# Designing a minibinder for intraflagellar transport protein 172 homolog

Target sequence: MRGLDKADAYHTWGELRDVLFDLVDNMSKSSDANSPPHAEFESLLLIAHYYANRSAFQPHKSLEELATKLAISLLRHTDIIPADKAFYEAGMMCRSVGWENAAFVFLNRYLDISEAIEEGSLDMLDHSDFQDTDIPFEIPLPEKAYLTNQQHEEVKEWVLAVSMDQKVEQVLPRDERNCYEASLIAPDTGIRSQPCVVTGYPVLKSPMEFKRPGMVANKDDWNKIIMAAKVSHSPELNDVLKFIGVWCGSTPNPSYSFQ

Starting binder: SKYELLKSIVKFANMQYFIAYWPIKSYEKEIAEDPGHPDAPDMKAAIIDLKPYQAKAKKAFHQAMALFDRVADGEDVSDDDLDALFALVEQL

A model of the two together, with the target as the first chain:
Amino acid sequence: MRGLDKADAYHTWGELRDVLFDLVDNMSKSSDANSPPHAEFESLLLIAHYYANRSAFQPHKSLEELATKLAISLLRHTDIIPADKAFYEAGMMCRSVGWENAAFVFLNRYLDISEAIEEGSLDMLDHSDFQDTDIPFEIPLPEKAYLTNQQHEEVKEWVLAVSMDQKVEQVLPRDERNCYEASLIAPDTGIRSQPCVVTGYPVLKSPMEFKRPGMVANKDDWNKIIMAAKVSHSPELNDVLKFIGVWCGSTPNPSYSFQ
Amino acid sequence: SKYELLKSIVKFANMQYFIAYWPIKSYEKEIAEDPGHPDAPDMKAAIIDLKPYQAKAKKAFHQAMALFDRVADGEDVSDDDLDALFALVEQL
Repeated sequence: MRGLDKADAYHTWGELRDVLFDLVDNMSKSSDANSPPHAEFESLLLIAHYYANRSAFQPHKSLEELATKLAISLLRHTDIIPADKAFYEAGMMCRSVGWENAAFVFLNRYLDISEAIEEGSLDMLDHSDFQDTDIPFEIPLPEKAYLTNQQHEEVKEWVLAVSMDQKVEQVLPRDERNCYEASLIAPDTGIRSQPCVVTGYPVLKSPMEFKRPGMVANKDDWNKIIMAAKVSHSPELNDVLKFIGVWCGSTPNPSYSFQ
Repeated sequence: SKYELLKSIVKFANMQYFIAYWPIKSYEKEIAEDPGHPDAPDMKAAIIDLKPYQAKAKKAFHQAMALFDRVADGEDVSDDDLDALFALVEQL
């Protein structure tokens, strides 16, 4: 049934990630460095990388929160990727890990975007929940919604039920910067944090630093992927680690061999 | 396979984007530095021809990425989807 000829999400996004890395890496080593095309293709590389990681992590229970963080990090790129799909997926994954406030906010946003697609205009789209975040307000509006009517009705039913129960708040989770925890930019200071190479979340404290300057990971999240790769022998997780080593200028090493 | 084709289109569209990007920037810079340049009319004409070409290459790249997304979701990419992408690529 599962033939090697069938496309799968990791191989699909991994192939695109690898092509984009070669292009971006060549730009960084040339007079194209820091050009507008370089920055644009860097965003595309991050998108493919986050999608590939999410696909590699989803089969692993120990990584389900990291996969959810990747879906949330992709929301910063909704000026490029389909916004209705991205908010739907982030919201549904938040539900599955018990992050109900985030799920409620993201799925309400999905419903608002779905309505904007149907109307063909962003004029009525409410941004109040996303003020002071780095989530784009201007999104491409496709002619047709991405999701099926069944998926759409499932979201409407859940959002209605949750809003009537009033156990959740329509408030994005905040971190120690007192801002949206997935935002790379703190709105009151303008300080940009480096995104974790594993999840795309800002790394605030105790970064694991890679050889290439500016490349960091959250130590706990890095340890989770290392352990999952060792225990599972997953080819996809090993390929993620190999890519991060190439991208960040370090070879993945689960221990420094202190013994 | 479908994603080998899509990967080839991504590489091609990237190349065509840069083929247009750098001449446009070079011409715009020369015209700004010397508006009376004897070749300025020819440079302006070249920019007019190159900008739609650059926009088509960018559109082809984004459409190929959208098809990557659908393949990643397990969808069959239809012949119509591929035909539309090929029609755009043929304009390059």

All structures and outcomes here are computed, and none has been tested by experiment.

## Step 1

Problem: What does F18W + E75Q do to the starting binder?

Solution: The predicted effect is negative. Neither version has a reliably modelled pose, so contacts cannot explain why. The start remains the current lead.

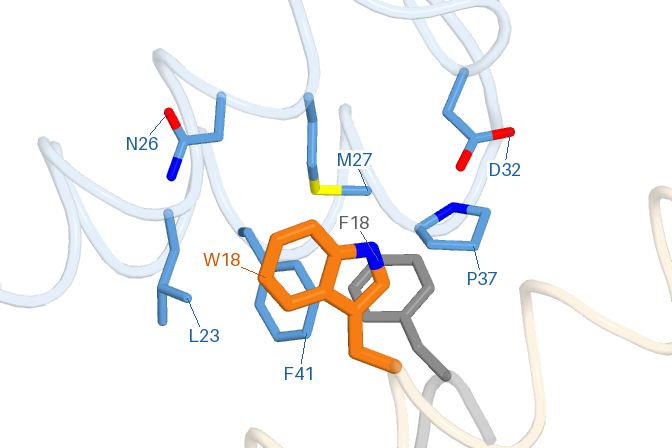
F18W near target M27, D32 and F41, with the old side chain gray, the new orange and target residues blue. Here and below, any dashes link polar atoms that lie close in one sampled model; the discussion ignores those that don't recur across predictions.

## Step 2

Problem: How does V10T + Y21H + H62Q fare?

Solution: This variant is expected to be a weaker binder and is dropped. Its placement on the target is also too uncertain to interpret.

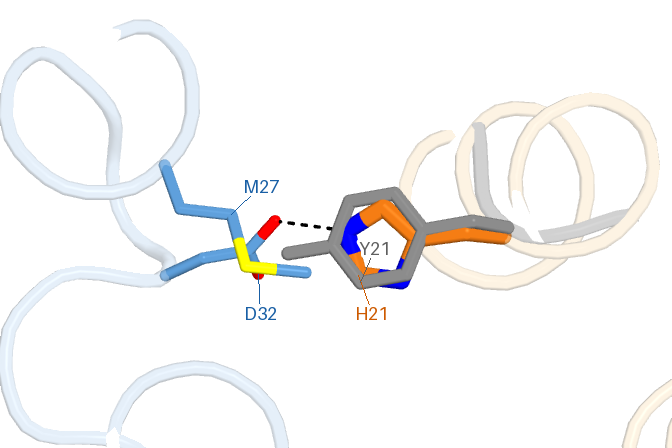
Y21H near target M27 and D32, with the old binder overlaid on the new pose.

## Step 3

Problem: What follows from N14A + F61M + M65F?

Solution: The predicted effect is strongly positive, making this the current lead. A credible pose emerges: A14 in binder helix 1 meets target F41, while in helix 2, M61 touches target F41 and L44, and F65 nestles among W13, L16, L44, I47 and I80. These nonpolar side chains plausibly suit the greasy surface, though this step cannot apportion credit.

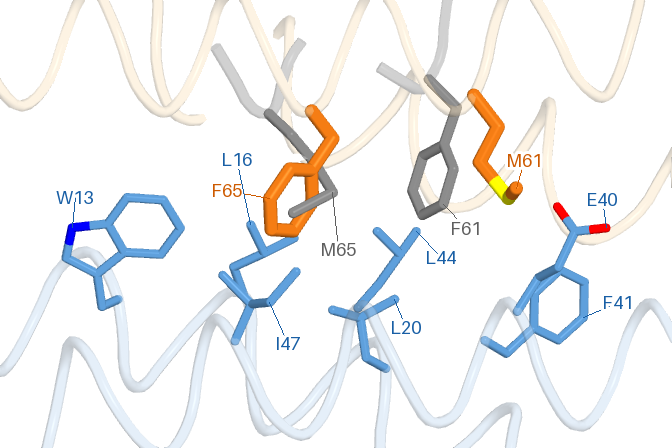
M65F and F61M among target W13, L16, F41, L44 and I47.

## Step 4

Problem: Does F18N + M61V + D69E help?

Solution: No, a much weaker binder is expected, and the current lead stands. N18 hydrogen-bonds to target D32 but leaves F41, and the shorter V61 no longer reaches target L44. E69 retains the aspartate's polar bonds, so lost nonpolar packing seems the likelier cause.

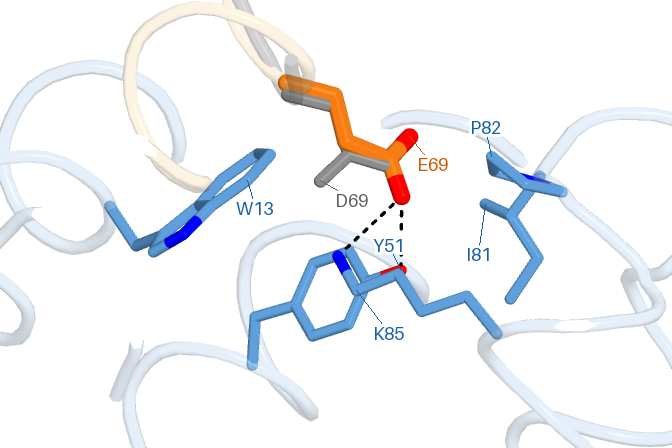
D69E beside target W13, Y51 and K85.

## Step 5

Problem: What comes of Y3H + K58R?

Solution: The predicted effect is neutral, so neither swap is kept. H3 still touches target T12 but loses L4. Arginine, positive like lysine, preserves the salt bridge to target E40.

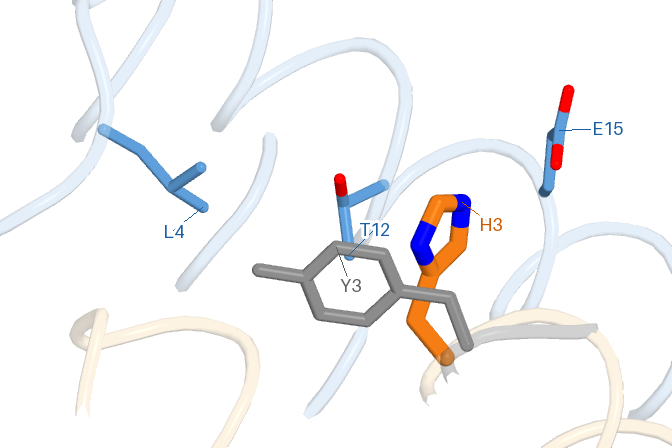
Y3H beside target L4, T12 and E15.

## Step 6

Problem: How does Y3A + M15F + Y21F compare?

Solution: It is expected to be a far weaker binder and is discarded. A3 loses target L4 and only grazes T12, F15 finds no lasting partner, and F21 keeps tyrosine's contacts with target S35, P36 and P37. Elsewhere, binder K25 loses its salt bridge to target D32. No single swap can be blamed.

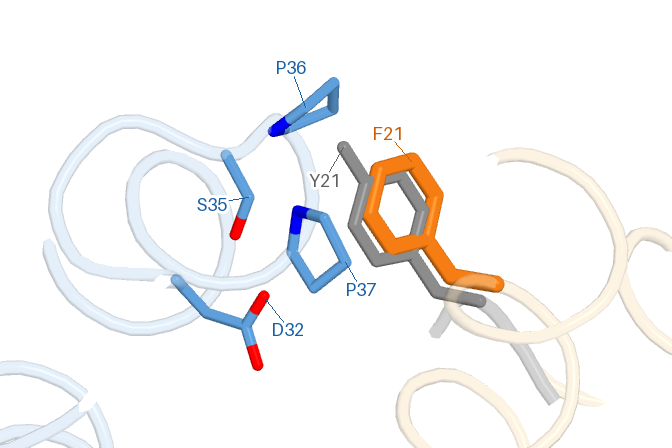
Y21F against target S35, P36 and P37.

## Step 7

Problem: What does F18Q + A72V change?

Solution: The predicted effect is positive, and both swaps enter the current lead. Like phenylalanine, Q18 lies against target M27 and F41, but its amide also hydrogen-bonds to D32. Being longer than asparagine, it apparently manages both jobs. V72 stays against target W13 and gains a backbone-to-backbone hydrogen bond with L4. Either swap could drive the gain.

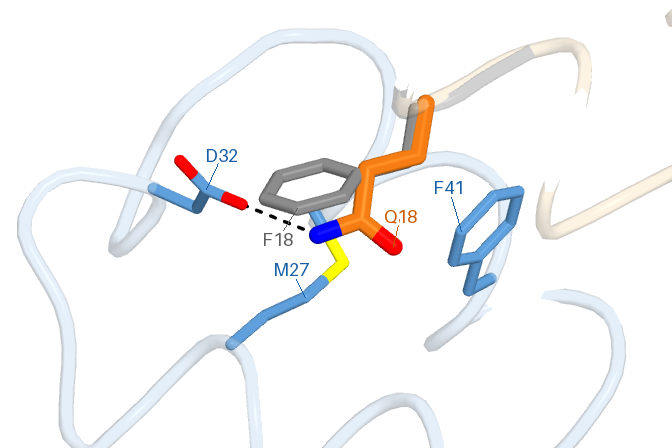
F18Q among target M27, D32 and F41.

## Step 8

Problem: What happens with Q18F + M61F + V72A?

Solution: A far weaker binder is expected, so the current lead holds. No trustworthy pose remains. This variant differs from the step 3 design only at binder position 61, which isolates methionine's importance. Its flexible chain probably fits against target F41 and L44 where a rigid ring cannot.

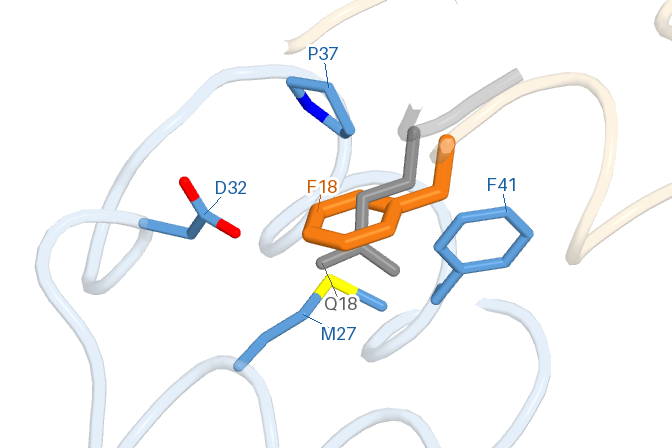
Q18F near target M27, D32, P37 and F41.

## Step 9

Problem: Is K7R + A14L + E75V an improvement?

Solution: The predicted effect is strongly negative, and the swaps are dropped. R7 preserves the salt bridge to target E15, while V75, in a loop, trades target M1 for Y146. L14 still meets target F41, but its bulk may shift the helices, since binder Y17 loses its hydrogen bond to target E40. The contacts leave the cause unsettled.

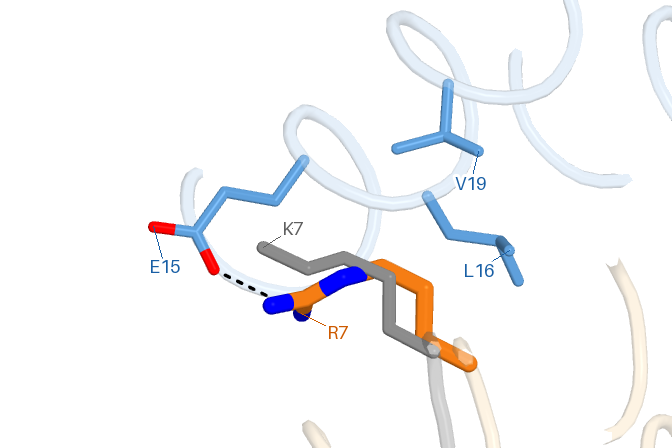
K7R beside target E15, L16 and V19.

## Step 10

Problem: What does D69L + D76E do?

Solution: The result is expected to be a weaker binder and is set aside. L69 touches more of the target but cannot keep aspartate's hydrogen bond to Y51 or salt bridge to K85. Binder D73 also nears the like-charged target E89. Neither residue at binder position 76 makes lasting contact.

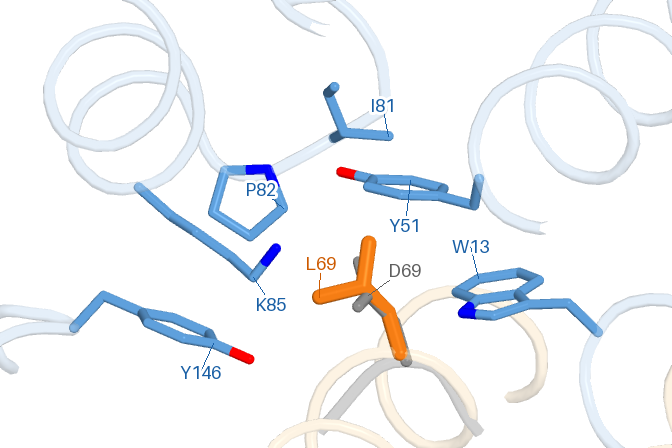
D69L among target W13, Y51, K85 and Y146.

## Step 11

Problem: How does Y3L + A66L + D69L fare?

Solution: Predicted binding is essentially unchanged, as is the current lead. L3 keeps only target T12, and L66 brushes I80, I81 and P82. L69 again exchanges polar bonds for wider packing, so losing those bonds is not always costly.

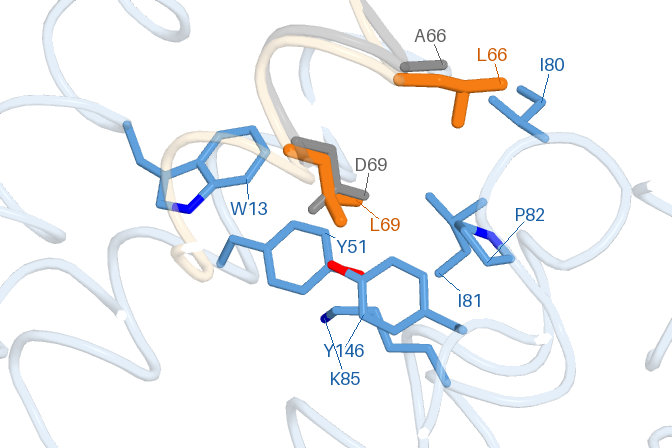
D69L and A66L near target Y51, I80, P82 and K85.

## Step 12

Problem: What results from A14H + M61R + E75Q?

Solution: The predicted effect is sharply negative, and nothing is kept. The pose becomes unreliable. Binder A14 and M61 both rested on target F41, so larger, polar replacements probably disrupt that nonpolar patch, although neither is tested alone.

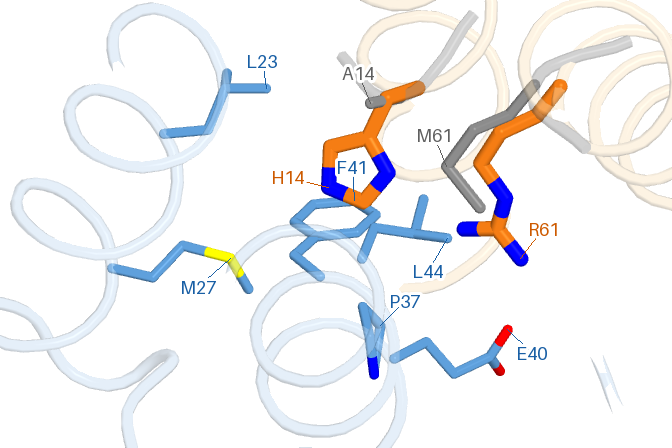
A14H and M61R near target F41 and L44, overlaid on the earlier design's pose.

## Step 13

Problem: What about Y3L + A66L?

Solution: The predicted effect is negligible, and the current lead stays. L3 again loses target L4, while L66 only skims I80, I81 and P82. Step 11 differs only by D69L, so that swap appears neutral in this setting.

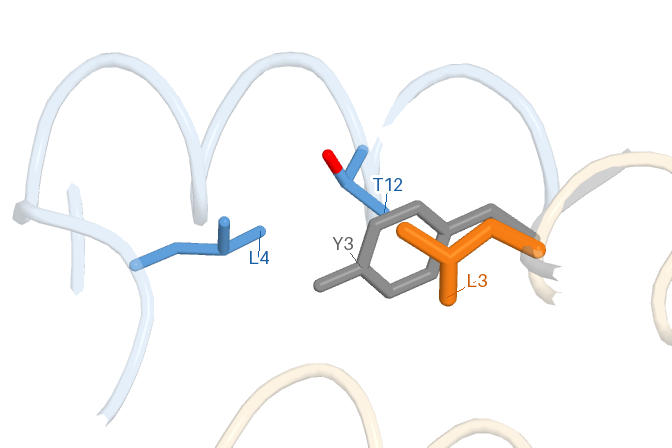
Y3L beside target L4 and T12.

## Step 14

Problem: Does M15T + F65Y matter?

Solution: Expected binding is about the same, so neither swap is adopted. T15, like methionine, scarcely reaches target L23. Y65 keeps the ring's packing and hydrogen-bonds to the backbone of target L44 and A48, perhaps merely repaying the cost of burying its hydroxyl.

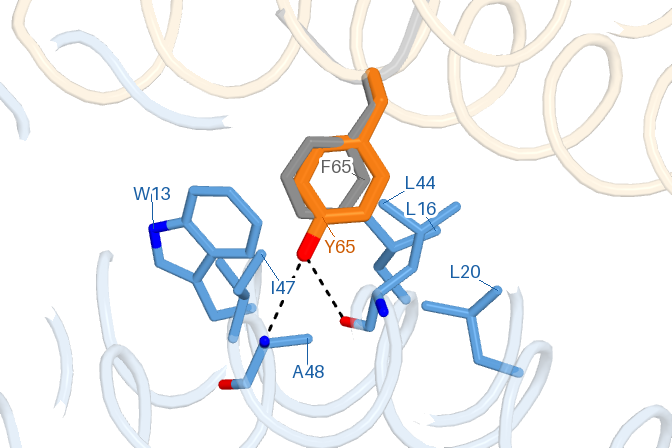
F65Y among target W13, L16, L44, I47 and A48.

## Step 15

Problem: What follows from Y17E + K58Y + G74N?

Solution: A much weaker binder is expected, and the variant is dropped. Binder Y17 lay against target P37, E40 and F41; E17 instead bonds to H38 and brings negative charge near E40. Y58 forfeits the salt bridge to target E40, and binder Y21 leaves target S35, P36 and P37. Loop residue N74, like glycine, makes only glancing contact. Poorer charge matching around target E40 is a plausible cause.

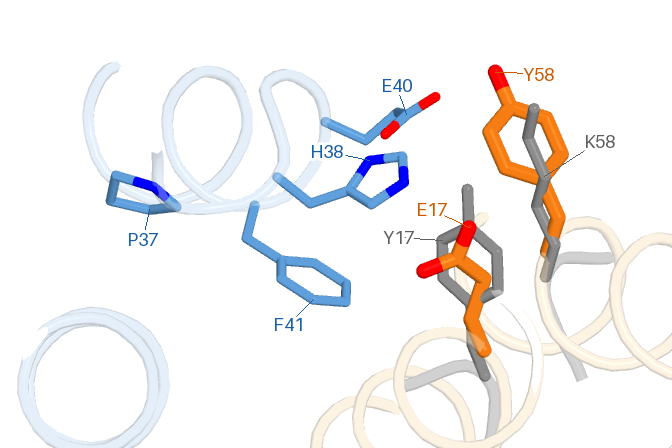
Y17E and K58Y near target P37, H38, E40 and F41.

## What this target wants

The best design comes from step 7, carries N14A + F18Q + F61M + M65F + A72V, and is expected to be a far stronger binder than the start.

Final binder: SKYELLKSIVKFAAMQYQIAYWPIKSYEKEIAEDPGHPDAPDMKAAIIDLKPYQAKAKKAMHQAFALFDRVVDGEDVSDDDLDALFALVEQL

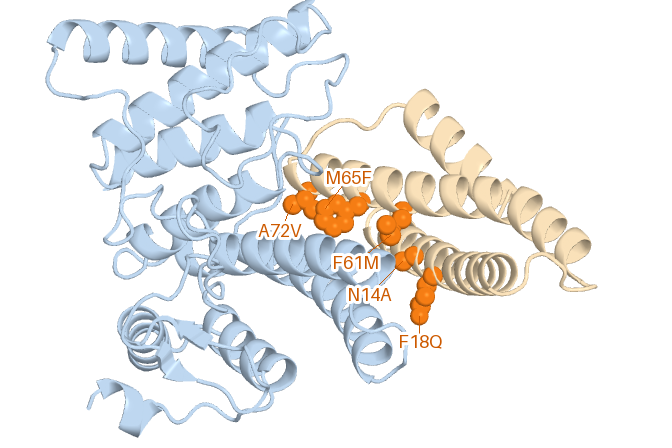
The final complex, with the target pale blue, the binder pale orange and side chains changed from the start as orange spheres.

The predictions favor a nonpolar core: small A14 and flexible M61 against target F41, with aromatic F65 (or tyrosine) and F68 against target W13 and L16. Methionine at 61 has the most direct support.

Around that core, they favor binder Q18 reaching target F41 and D32, Y17 over target P37 and E40, and V72 beside target W13. Positive side chains at binder positions 7 and 58 complement target E15 and E40. Binder D69 pairs with target Y51 and K85, though leucine can be tolerated there.

Phenylalanine at binder position 61 is best avoided. With less certainty, because the swaps came in groups, the predictions also disfavor valine or arginine there, bulk at 14, and negative charge facing target E40.